The target is the chaperone protein DnaJ from Cyanophyceae, possibly a single domain of it: MFTRDKMNILSEITISYLQAILGCTVAVDTVDGEQELSIPAGTQPNTILTLENLGVPKLGNDAIRGDHLITVKVDIPTRINAEERDLLEKLAHIKGQSHGKGGLEGFLGSLFHK

The starting antibody Fv, with heavy and light chains each numbered sequentially: VH: EVQLVESGGGLIQPGGSLRLSCAASGFTFSKYAMSWVRQAPGKGLEWVSVILPLGKTNYADSVKGRFTISRDNSKNTLYLQMSSLRAEDTAVYYCARGDKGREDYWGQGTMVTVSS VL: DIQMTQSPFTLSASVGDRVTITCRASQSVFGYLNWYQQKPGKAPKLLIYAASNLQSGVPSRFSGSESGTDFTLTISSLQPEDFATYYCQQRHFIPSTFGQGTKVEIK

All structures and binding effects here are computed, not measured, and may be mistaken.

We begin with heavy G98S, at a CDR-H3 glycine that grazes target E34. This variant is predicted to bind far less tightly than the starting design, our incumbent. The model cannot place it reliably; perhaps the loop has no room for a side chain here.

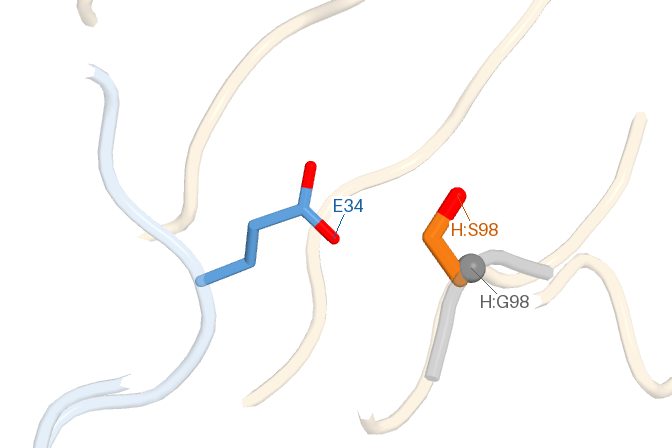
Heavy G98S beside target E34, with the old residue gray, the new one orange and the target blue. Each close-up shows one of several predicted models, with close polar atoms joined by dashes; the description keeps to bonds found in a majority of the models.

Heavy A33Q lengthens a CDR-H1 alanine that also just reaches target E34. The model says it greatly weakens the interface. No dependable binding geometry emerges, and crowding is a plausible cause.

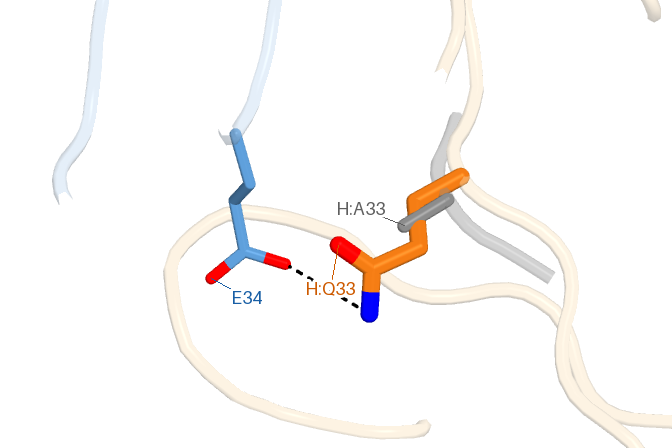
Heavy A33Q beside target E34.

Heavy P53Y replaces a CDR-H2 proline resting against target G33. As a result, much predicted affinity is lost. The complex becomes uncertain, possibly because the loop needs proline's compact, rigid ring.

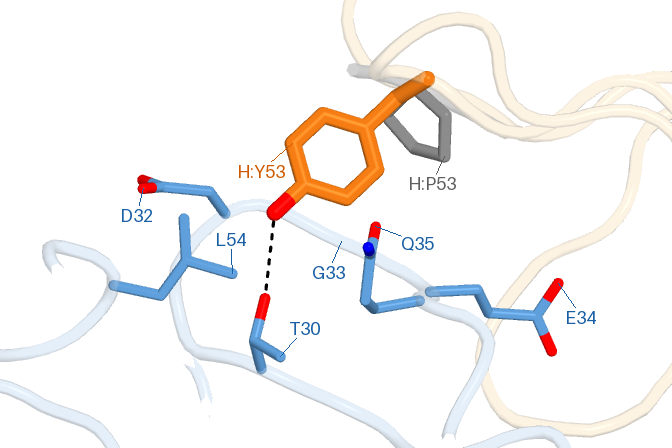
Heavy P53Y with target D32, G33, E34 and Q35.

Heavy G101W changes a CDR-H3 glycine whose backbone hydrogen-bonds to target E34. It greatly strengthens predicted binding, and the variant becomes the incumbent. The tryptophan lies against target D29, while neighbouring heavy K100 gains contact with target A27 and V28, including a hydrogen bond to the A27 backbone. The loop probably benefits from covering more of this strand.

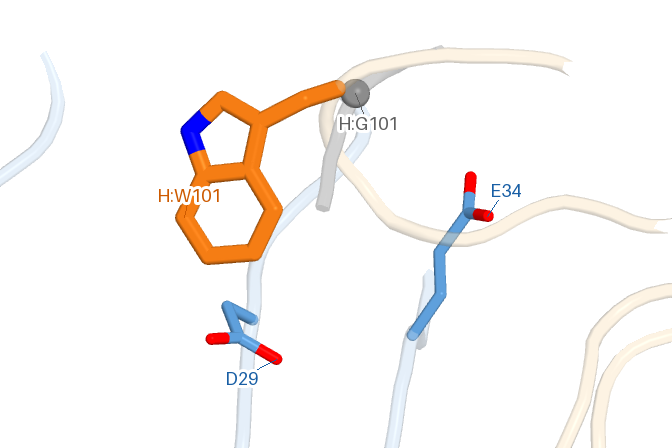
Heavy G101W with target D29 and E34.

Heavy L52N alters a CDR-H2 leucine lying along target E34, Q35 and E36. The computed verdict on binding: worsened. Asparagine hydrogen-bonds to Q35 and E36, but heavy K56 stops packing against E36 and heavy N58 loses its bond to it. The new polar contacts apparently do not repay what they displace.

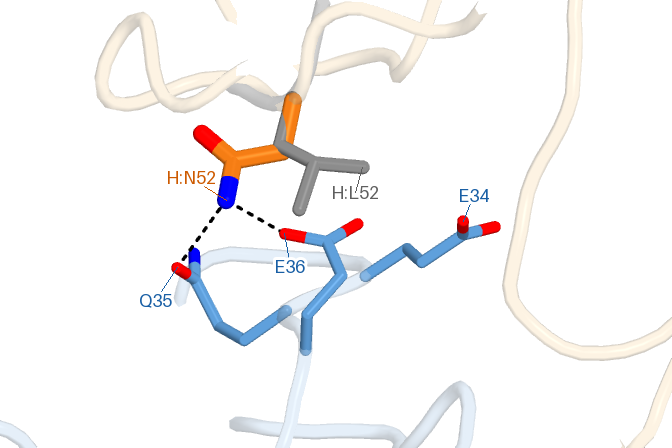
Heavy L52N with target E34, Q35 and E36.

Heavy L52E puts an acid in place of that leucine, facing the same three residues. With it, the binder is expected to fall far short of the incumbent. No reliable pose is found, and repulsion from target E34 and E36 is a likely reason.

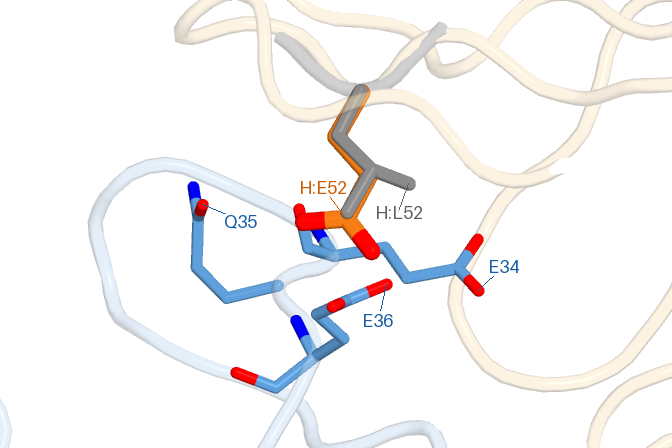
Heavy L52E laid onto the earlier design's pose, with target E34, Q35 and E36.

Heavy D99K reverses the charge of a CDR-H3 residue that brushes target E34. This variant is predicted to bind much less tightly than the incumbent. The lysine finds no lasting partner, and although heavy W101 gains contact with target A27, heavy K100 loses its hold on A27 and V28. The aspartate may help organize the loop.

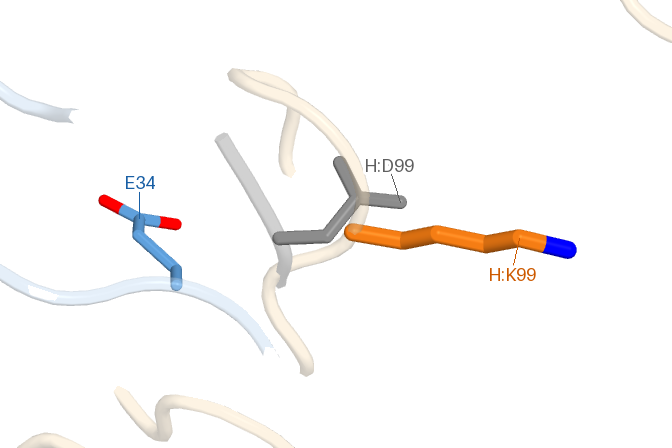
Heavy D99K beside target E34.

Heavy L54I reshapes a CDR-H2 leucine touching target Q35 and target L54. The model says it weakens the interface. Isoleucine keeps only the Q35 contact, and light Q27 loses a hydrogen bond to target S16. Branching nearer the backbone seems to leave the target's leucine out of reach.

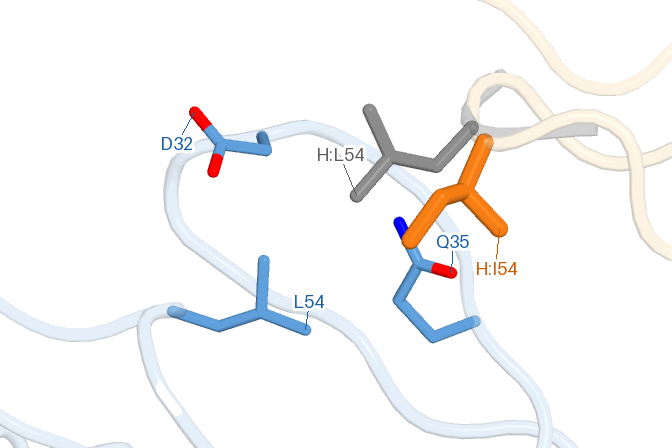
Heavy L54I with target D32, Q35 and L54.

Light F93Y adds a hydroxyl to a CDR-L3 ring nestled among target I15, Q19, C24 and V26. As a result, predicted affinity is gained, and the mutation joins heavy G101W in the incumbent. Tyrosine keeps those contacts and hydrogen-bonds to the backbone of target S16. The advantage probably lies in adding a bond without sacrificing packing.

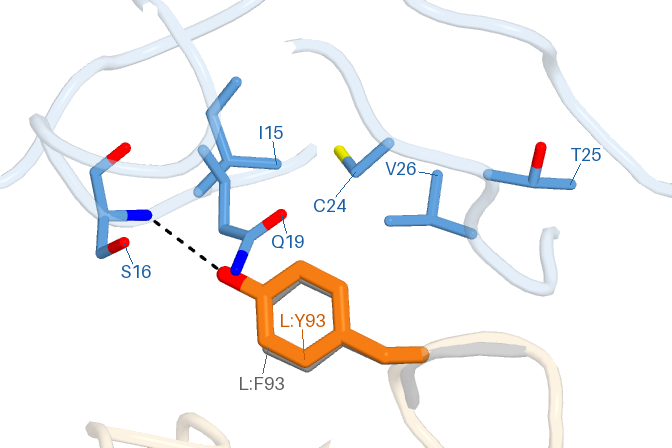
Light F93Y with target I15, S16, Q19, C24 and V26.

Light Q27H replaces a CDR-L1 glutamine that hydrogen-bonds to target S16 and leans on Q19. It leaves predicted binding essentially unchanged, so the incumbent stays. Histidine only skims target S16, L18 and Q19, suggesting that the glutamine's contacts contribute little.

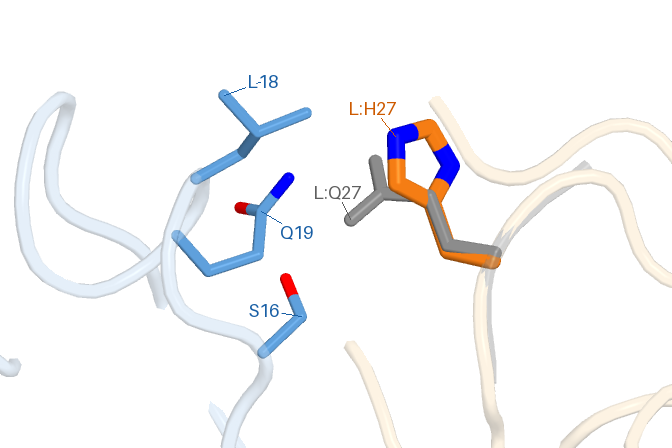
Light Q27H with target S16, L18 and Q19.

Heavy N58D changes a CDR-H2 asparagine hydrogen-bonded to target E36. The computed verdict on binding: much worse. The model settles on no trustworthy arrangement, plausibly because a hydrogen-bond donor has become a negative charge facing another.

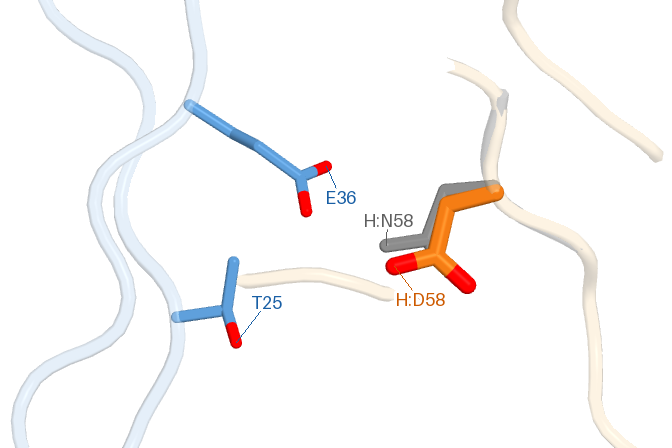
Heavy N58D laid onto the earlier design's pose, with target T25 and E36.

Light S28L enlarges a CDR-L1 serine in marginal contact with target D75. With it in place, the modelled binder appears to match the incumbent, which is retained. Leucine makes the same faint contact, so this position probably lies at the rim of the interface.

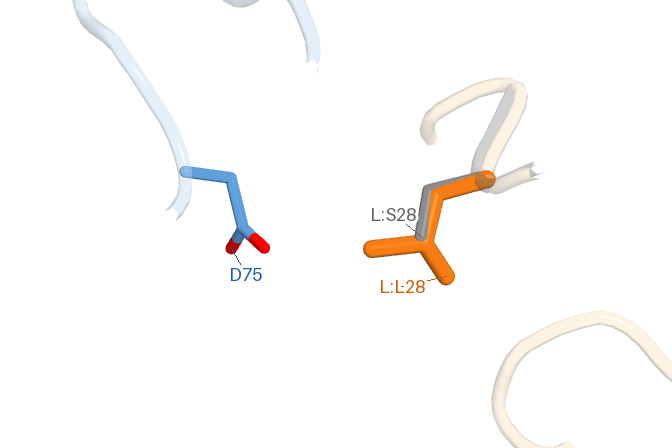
Light S28L beside target D75.

Light F30I removes a CDR-L1 ring that covers target T14, I15 and D75. This variant is predicted to bind far less tightly than the incumbent. Isoleucine makes no consistent contact and the binder shifts, parting heavy W101 from target D29 and light I94 from target A27. The ring likely helps anchor the whole orientation.

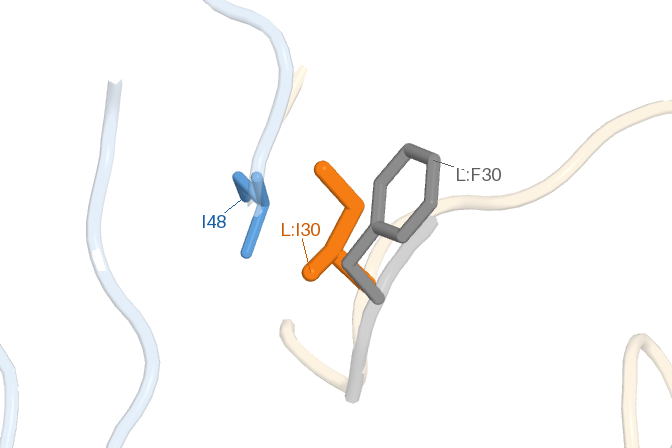
Light F30I with target I48, the old binder laid onto the new pose.

Heavy L52R offers a positive charge where leucine meets target E34, Q35 and E36. The model says it weakens the interface. Arginine keeps those contacts and forms salt bridges with both glutamates, yet packing is lost between heavy L54 and target D32, light Q27 and target Q19, and light I94 and target A27. Accommodating the long, charged side chain may cost more than the bridges return.

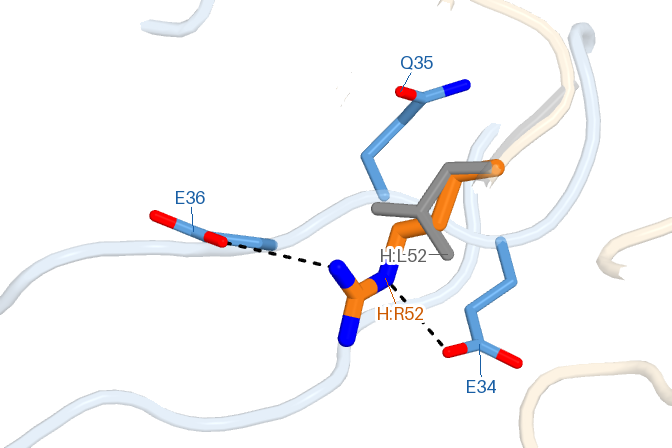
Heavy L52R with target E34, Q35 and E36.

Heavy A33R returns to the alanine at the fringe of target E34. As a result of this mutation, predicted affinity drops sharply. Arginine forms a salt bridge with E34, but heavy L52, P53 and K100 lose their packing against target E34, G33 and A27, respectively. Taken with the glutamine variant, this suggests that the position needs a small residue.

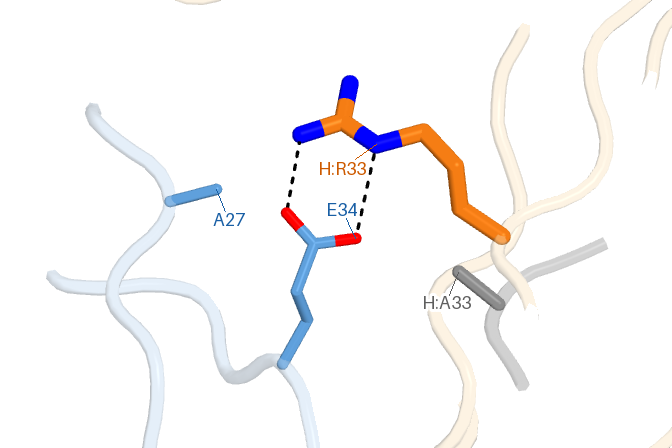
Heavy A33R with target A27 and E34.

Heavy L52F sets an aromatic ring where leucine spans target E34, Q35 and E36. It strengthens predicted binding and is carried forward. Phenylalanine meets the same residues while other contacts rearrange. Heavy P53 moves from target G33 to Q35, heavy D99 gains a backbone hydrogen bond to target E34, and heavy L54 leaves target D32. Heavy K100 trades its hydrogen bond to target A27 for a salt bridge with D29. A broad, nonpolar face may fit this strand better, though the rearrangement could also contribute.

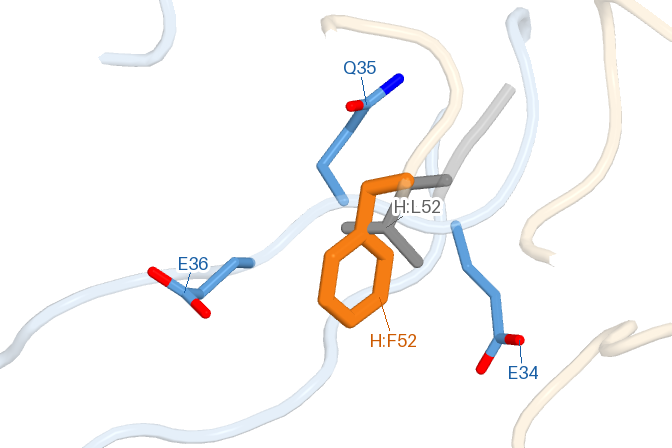
Heavy L52F with target E34, Q35 and E36.

The best design overall is heavy L52F + heavy G101W + light F93Y, predicted to bind far better than the start: VH: EVQLVESGGGLIQPGGSLRLSCAASGFTFSKYAMSWVRQAPGKGLEWVSVIFPLGKTNYADSVKGRFTISRDNSKNTLYLQMSSLRAEDTAVYYCARGDKWREDYWGQGTMVTVSS VL: DIQMTQSPFTLSASVGDRVTITCRASQSVFGYLNWYQQKPGKAPKLLIYAASNLQSGVPSRFSGSESGTDFTLTISSLQPEDFATYYCQQRHYIPSTFGQGTKVEIK

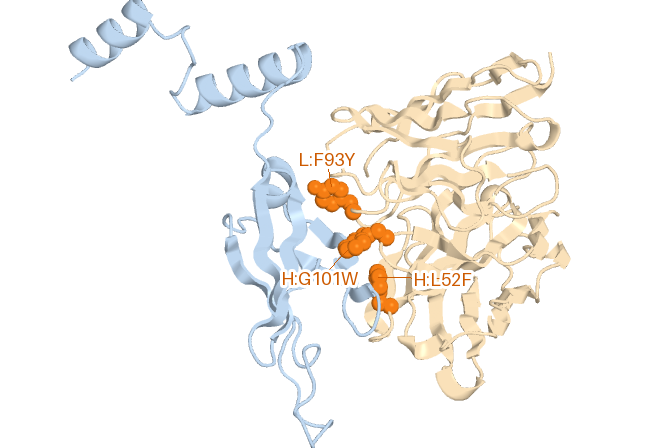
The final complex, with the target pale blue, the binder pale orange, and heavy F52, heavy W101 and light Y93 as orange spheres.

Against this target, the predictions favor aromatic side chains laid across its strands. On the light chain, F30 covers target T14 to S16 and D75, while Y93 combines packing around target I15 and V26 with a hydrogen bond to the S16 backbone. Light H92 and I94 pair backbone to backbone with target A27 and T25, and light R91 forms a salt bridge with target E34, though these three positions were never varied. On the heavy chain, W101 covers target A27 to D29, and F52 covers target E34 to E36.

Around these, the predictions favor keeping heavy A33 and G98 small, along with proline at heavy 53, leucine at 54, a neutral hydrogen-bond donor at 58 and aspartate at 99. Light 27 and 28 each tolerate the one substitution tried. Avoid losing the light F30 ring, placing new acids opposite target E36, or making heavy 52 polar. Nor should the acidic patch be read as an invitation to add positive charge: every lysine or arginine introduced near it lowers predicted affinity, even when salt bridges form.